Designing a nanobody against dynein light chain

The target was a eukaryotic dynein light chain: MQFSKVIVKDTDMNDEMMELAIRVTACAMDRFQADMDVANYIKTQFNKKYGRSWHCIVGRRFGSDVSHEERSFIYFFLGDRAILLYKSG

The starting binder was a 118-residue nanobody, numbered here sequentially rather than by an antibody scheme: QLQLVESGGGLVQAGGSLRLSCTASGSVYRMGWFRQGPGKEREFVASILWSVGATYYADSVKGRFTISRDNAKNTLYLQMNSLKSEDTAVYYCAAALEPSSDRSYDHWGKGTRVTVSS

Modelled complex:
């Protein structure tokens, strides 16, 4: 599987969770055009795999400041899209 | 035993560029570059998660350095542009052979020296 360029900006995830976040995002972007649909897919997959409650934001330019559970946060770019994914609650 | 062989270090003037290479003798899961300047602790520079090509950079090198890999040659690269005297260090290639919870590195190269002159 060949990806657009992936740059991780910040994460406390372990290697396996980080790799899954990237692969699920690539899958979402292959299936959906709208940022909200991409975010919903990623969130749903992480809720299913790791339990509730995950939150996901997809966009091109945004600021964020969130509280999150330990080892359940990643902020990365896939191509020109920024993805924030974290567990809280 | 995994071997990591670095090359590409040398003397370069400030503002110049160098490309470091590191060839791994076997399969890797994650690779990265670290550096140790005179009188300093070894510090992280950049990493790449091998299978997906995901890169991560230290703030001090963002926008100037590019980490990349060539899967066919099992080789890691570090393209260093806009070099500053502060980039003077011995650069080490590092590898992890399997995923880890703390993202640690199991294997280290012997290092290649980069000297940036004014």
């Amino acid at each position: 599987m060949q990806f657009s360029k992936v740059i991780v900006k910040d994460t406390d995830m372990n290697d396996e969770m980080m790799e899954l976040a990237i692969r699920v995002t690539a899958c979402a972007m292959d299936r959906f055009q709208a940022d909200m649909d991409v975010a919903n897919y990623i969130k749903t997959q992480f809720n299913k795999k790791y339990g509730r409650s995950w939150h996901c934001i997809v966009g091109r330019r945004f600021g964020s400041d969130v509280s999150h559970e330990e080892r359940s946060f990643i902020y990365f770019f896939l191509g020109d899209r920024a993805i924030l994914l974290y567990k809280s609650g | 035993q995994l071997q990591l062989v670095e090359s590409g270090g040398g003397l370069v003037q400030a503002g110049g560029s160098l490309r470091l290479s590191c060839t791994a003798s076997g399969s890797v899961y994650r690779m990265g570059w670290f550096r140790q300047g005179p009188g300093k602790e070894r510090e992280f520079v950049a990493s790449i998660l091998w299978s997906v090509g995901a890169t991560y950079y230290a703030d001090s090198v963002k926008g100037r350095f590019t980490i990349s890999r060539d899967n066919a040659k099992n080789t890691l690269y570090l393209q260093m542009n806009s070099l500053k005297s502060e980039d003077t260090a011995v650069y080490y290639c590092a590898a992890a052979l399997e995923p880890s919870s703390d993202r640690s590195y199991d294997h280290w190269g012997k290092g290649t020296r980069v000297t940036v002159s004014s």

The site combined a target strand, including Val6 and Val8, with a helix bearing acidic Asp15 and Glu19, hydrophobic Met18 and Ile22, and basic Arg23. Binder Thr55 paired its backbone with the strand, while binder Arg30 formed a salt bridge with target Asp15.

Structures and binding effects alike were computed, not measured, and may be mistaken. Each candidate was made from the best design so far, called the template.

1. V52F was predicted to diminish binding sharply. Binder Val52 had nestled against target Phe3, Ile22 and Arg23, but the phenylalanine version could not be placed reliably. The larger ring may not have fitted the interface as it then stood.

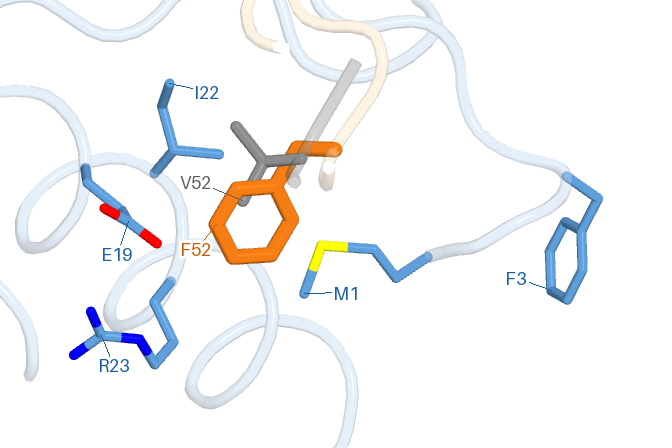
V52F near target Phe3, Ile22 and Arg23, with the old side chain gray, the new one orange and target residues blue. Only one of the repeated predictions is pictured each time, with dashes for its possible hydrogen bonds; the description keeps to bonds found in a majority of the models.

2. With S51Y+S100H, predicted affinity fell steeply. Binder Ser51 had hydrogen-bonded to target Glu19, and binder Ser100 to target Asp15. No dependable pose emerged. Either ring may have crowded a spot that suited a small polar residue.

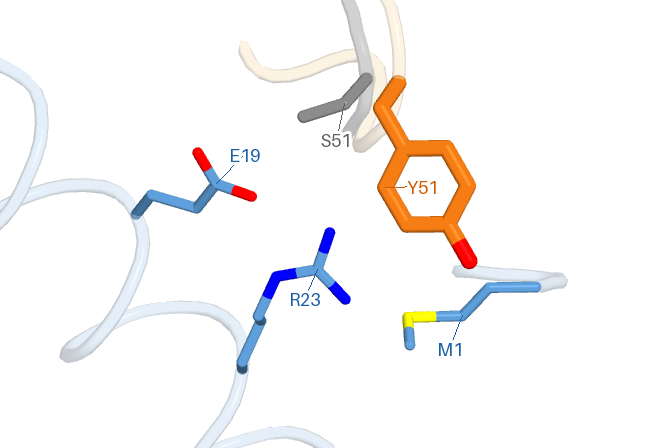
S51Y beside target Glu19 and Arg23.

3. L49G+S101G gave much lower predicted affinity. Binder Leu49 had rested on target Met18, and binder Ser101 had made a backbone hydrogen bond to target Arg71. Glycines remove packing surface and loosen the chain, which could explain why the binding mode became uncertain.

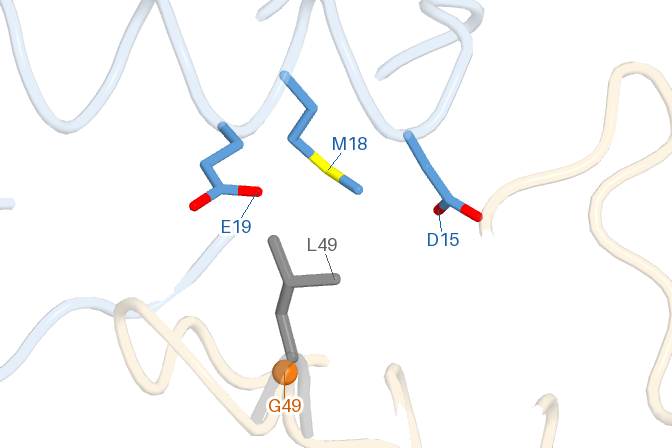
L49G laid onto the template's pose, near target Asp15, Met18 and Glu19.

4. S101R+R103N lowered predicted affinity. Binder Arg101 kept the backbone bond to target Arg71, but Asn103 only grazed the target, whereas Arg103 had bonded to the backbone of target Thr11. Binder Ser100 also lost its backbone pairing with target Asp15. Those lost bonds may account for the decline.

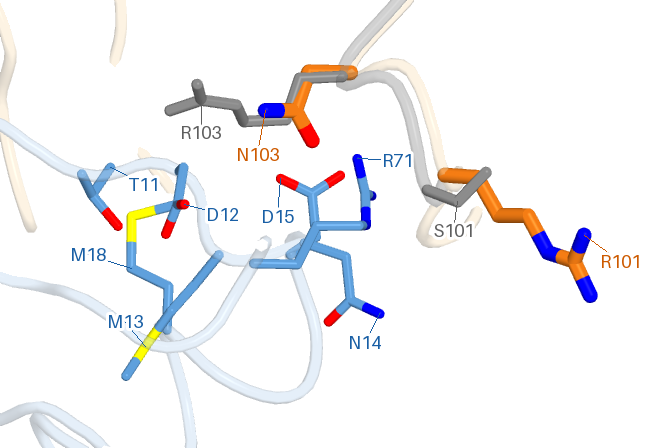
S101R+R103N with target Thr11, Met13, Asn14, Asp15 and Arg71.

5. T55M was predicted to boost binding, and this candidate became the template. Binder Met55 preserved the backbone pairing with target Val6 and Val8, trading threonine's extra hydrogen bond to Val6 for packing against target Lys5. A flexible, nonpolar side chain probably suited the hydrocarbon stem of that lysine.

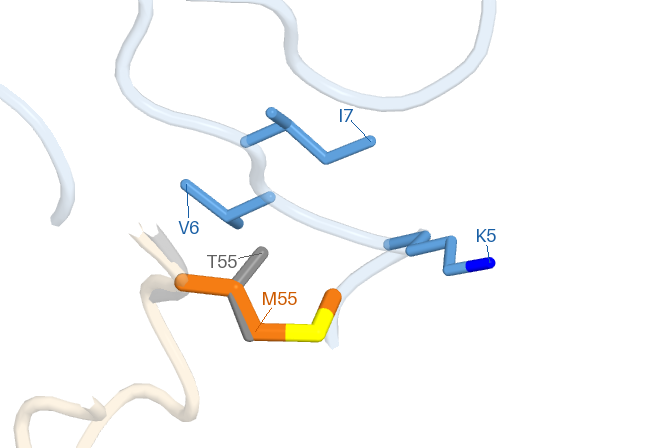
T55M alongside target Lys5, Val6 and Ile7.

6. R30K+R103L left predicted affinity about the same, so the template stayed. Binder Lys30 maintained the salt bridge to target Asp15, suggesting that either positive side chain could serve. Binder Arg103 made only glancing contact in this template, as did its replacement, so there may have been little to lose.

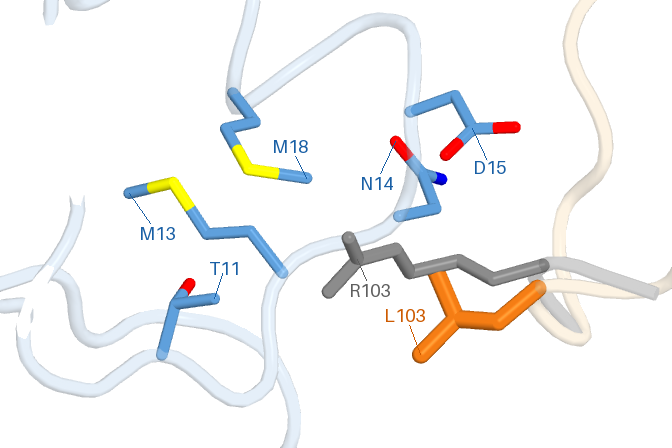
R103L near target Met13, Asn14 and Asp15.

7. R30N+S101G sent predicted affinity far lower. Binder Asn30 offered target Asp15 a neutral hydrogen bond in place of the salt bridge, while binder position 101 still only brushed target Asn14. Binder Tyr29 and Ser100 lost bonds to the Asp15 backbone, and binder Ser51 lost one it had by then formed with target Arg23. Removing the charge may have unsettled this network, though the glycine could have contributed.

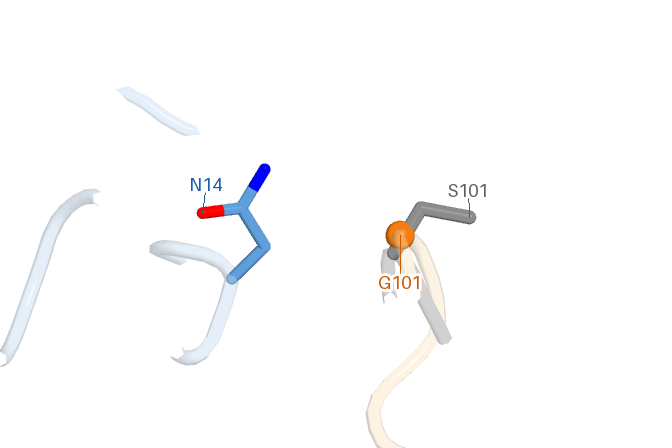
S101G next to target Asn14.

8. For R30G+V52L, predicted affinity dropped heavily. The edits removed the binder's salt bridge to target Asp15 and enlarged the side chain facing target Phe3, Ile22 and Arg23. With no trustworthy pose, the missing charge was a plausible but unproven cause.

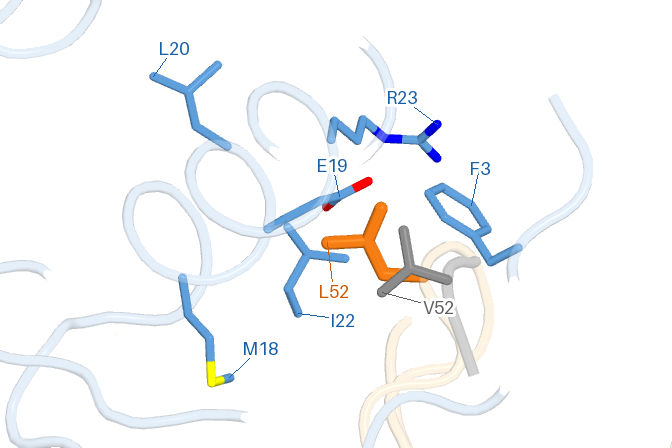
V52L laid onto the template's pose, near target Phe3, Ile22 and Arg23.

9. With L49Y+Y56F, predicted affinity rose, and both edits were carried forward. Binder Leu49 had been leaning on target Glu19, whereas Tyr49 hydrogen-bonded to target Asp15 and packed against it and Met18. Binder Phe56 kept its predecessor's contact with target Val8 and added Thr11 and Met18. Binder Arg103 gained a bond to the backbone of target Met13, although binder Tyr29 and Ser51 each lost a hydrogen bond. The two rings may together have buried Met18 more effectively.

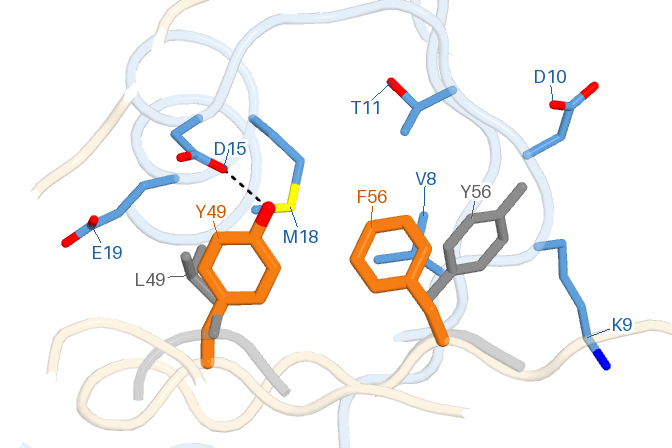
L49Y+Y56F with target Val8, Thr11, Asp15, Met18 and Glu19.

10. V52F+A96G raised predicted affinity and gave the next template. Binder Phe52 lay against target Met18, Glu19 and Ile22, giving up valine's contacts with Phe3 and Arg23. Binder position 96 had no consistent target contact before or after. V52F alone had fared very poorly in candidate 1, so context evidently mattered: the new neighbours at 49, 55 and 56, or Gly96, may have let the ring settle.

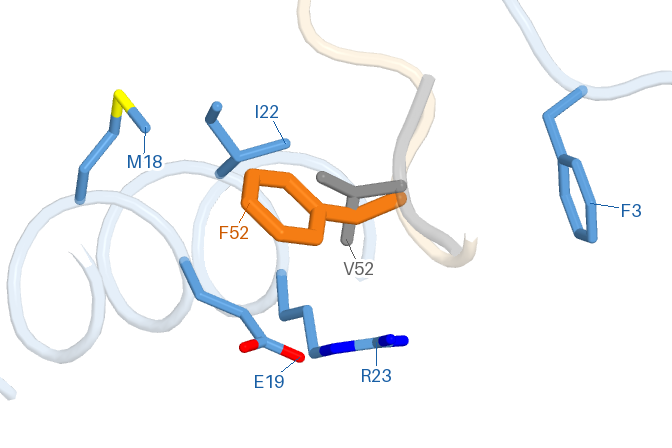
V52F among target Phe3, Met18, Glu19, Ile22 and Arg23.

11. M55F was predicted to diminish binding. Binder Phe55 retained the strand pairing and the contact with target Lys5, and also reached target Ile7. Elsewhere, binder Arg103 gained a bond to target Thr11, while binder Ser51 lost its bond to target Arg23. These mixed changes did not clearly explain the result.

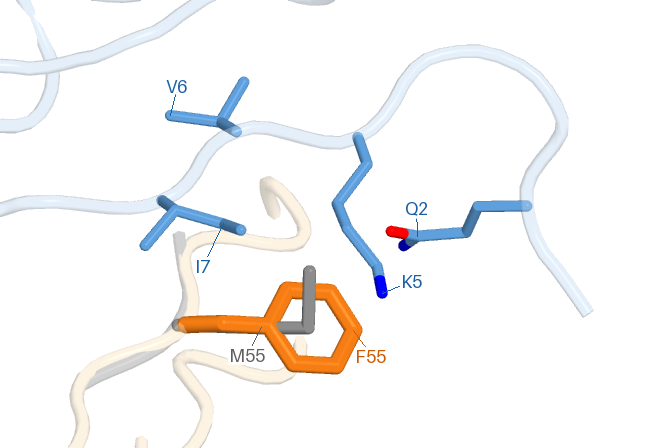
M55F alongside target Lys5, Val6 and Ile7.

12. After M55V+R103Y, predicted affinity was far lower. Binder Val55 still paired with the strand but touched target Ile7 instead of Lys5. Binder Tyr103 held the bond to the backbone of target Met13, but lacked the salt bridge that Arg103 made to target Asp15 in this template. Either loss could have mattered.

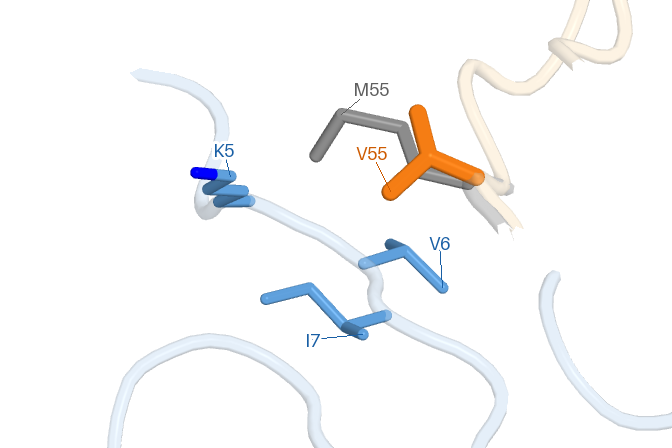
M55V beside target Lys5, Val6 and Ile7.

13. R30H cut predicted affinity sharply. Histidine is shorter than arginine and mostly uncharged, making it a poor salt-bridge partner for target Asp15, and no reliable complex was modelled. As a lone edit, it gave the clearest evidence that binder position 30 needed a long, positive side chain.

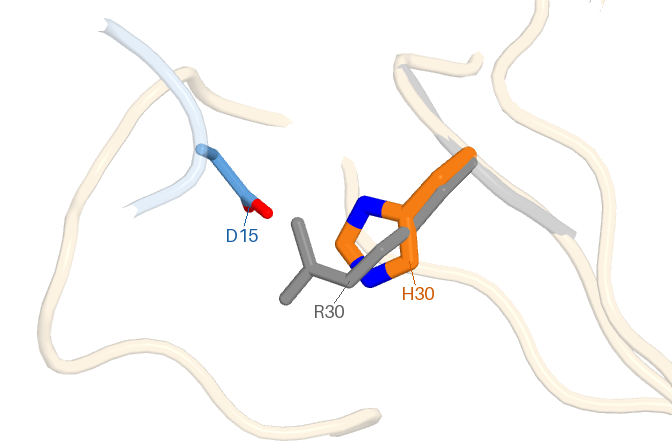
R30H laid onto the template's pose, facing target Asp15.

14. Y49H+S51Y was predicted to diminish binding greatly. Binder Tyr49 had spanned target Asp15 and Met18, and binder Ser51 had bonded to target Arg23. The candidate found no convincing placement. As in candidate 2, tyrosine may have been too bulky at 51, but it was never tested alone.

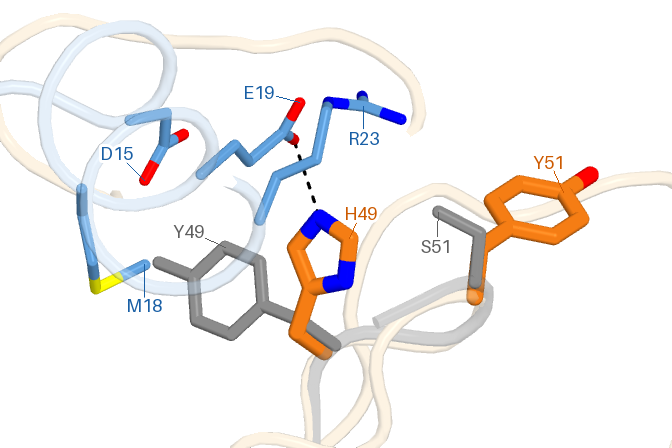
Y49H+S51Y with target Asp15, Met18, Glu19 and Arg23.

15. With F52R, predicted affinity plunged. Binder Phe52 had covered target Met18, Glu19 and Ile22, and arginine left the pose unresolved. Burying a charge against the two hydrophobic residues was probably costly, even with a glutamate nearby.

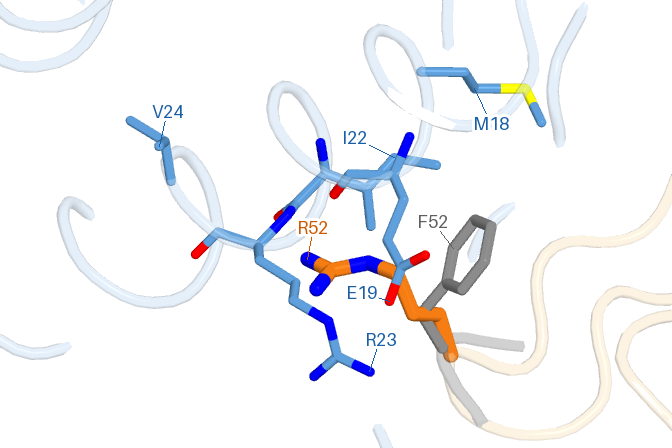
F52R laid onto the template's pose, near target Met18, Glu19, Ile22 and Arg23.

16. A54E produced much lower predicted affinity. Binder Ala54 had only skimmed target Val6, Val8 and Ile22, yet glutamate yielded no credible pose. This nonpolar corner likely offered neither room nor a partner for a carboxylate.

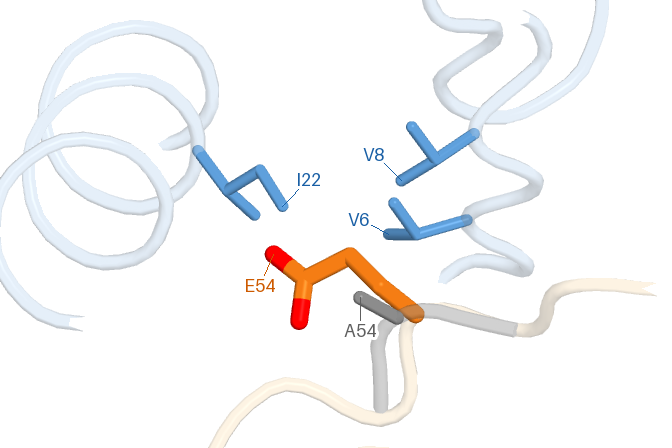
A54E laid onto the template's pose, near target Val6, Val8 and Ile22.

17. For S51Q+F52H, predicted affinity fell. Binder Gln51 made no lasting contact where serine had bonded to target Arg23. Binder His52 still met target Glu19 and Ile22 but no longer Met18. Both the lost bond and the smaller, more polar ring may have played a part.

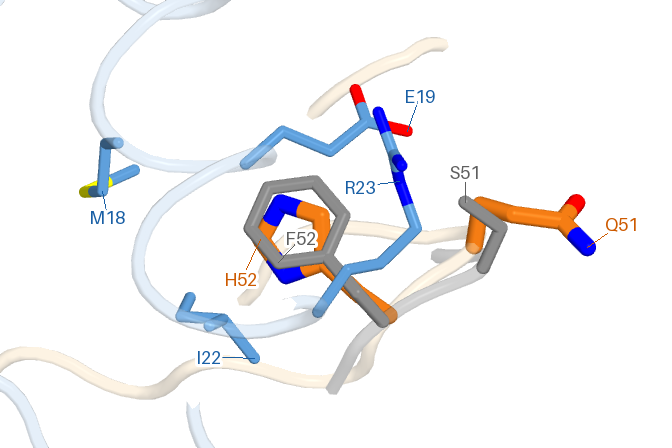
S51Q+F52H with target Met18, Glu19, Ile22 and Arg23.

18. F56Y+S101R lowered predicted affinity. Binder Tyr56 stayed on target Val8 but exchanged Thr11 and Met18 for Lys9, and binder Phe52 also lost Met18. Binder Arg101 gained a backbone bond to target Arg71. The added hydroxyl may have steered the ring away from Met18, though the two edits were not separated.

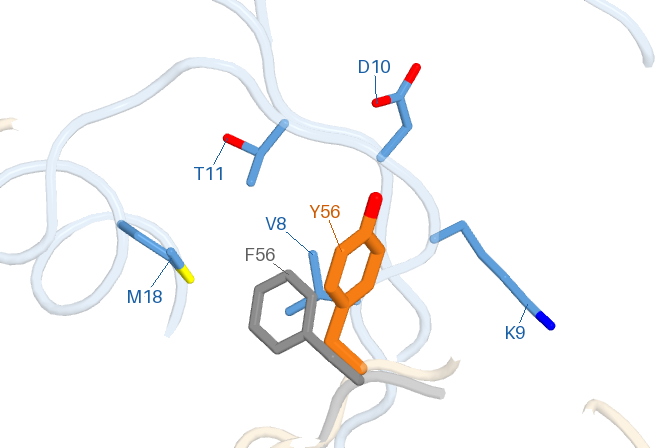
F56Y near target Val8, Lys9, Thr11 and Met18.

The best design was candidate 10, which carried L49Y+V52F+T55M+Y56F+A96G and had far higher predicted affinity than the start. Its sequence was: QLQLVESGGGLVQAGGSLRLSCTASGSVYRMGWFRQGPGKEREFVASIYWSFGAMFYADSVKGRFTISRDNAKNTLYLQMNSLKSEDTAVYYCAAGLEPSSDRSYDHWGKGTRVTVSS

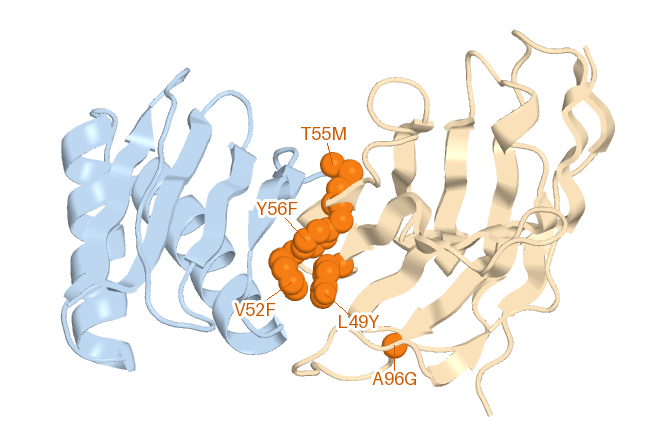
The whole final complex, with the target pale blue, the binder pale orange and side chains that differ from the start as orange spheres.

The predictions favored a binder that surrounded target Met18 with aromatic rings: Tyr49, which also hydrogen-bonded to target Asp15, and nonpolar Phe52 and Phe56. These arrived in paired edits, and Phe52 depended on its context, so they are best treated as a set. Along the target strand, the preference was for backbone pairing with Val6 and Val8, with binder Met55 lying against target Lys5.

Target Asp15 called for arginine or lysine at binder position 30, joined in the final design by a second salt bridge from Arg103. Small, polar binder Ser51 appeared to suit target Arg23. The predictions argued against removing the charge at binder position 30, placing arginine at 52 or glutamate at 54, swapping Met55 for phenylalanine and, less certainly, enlarging Ser51.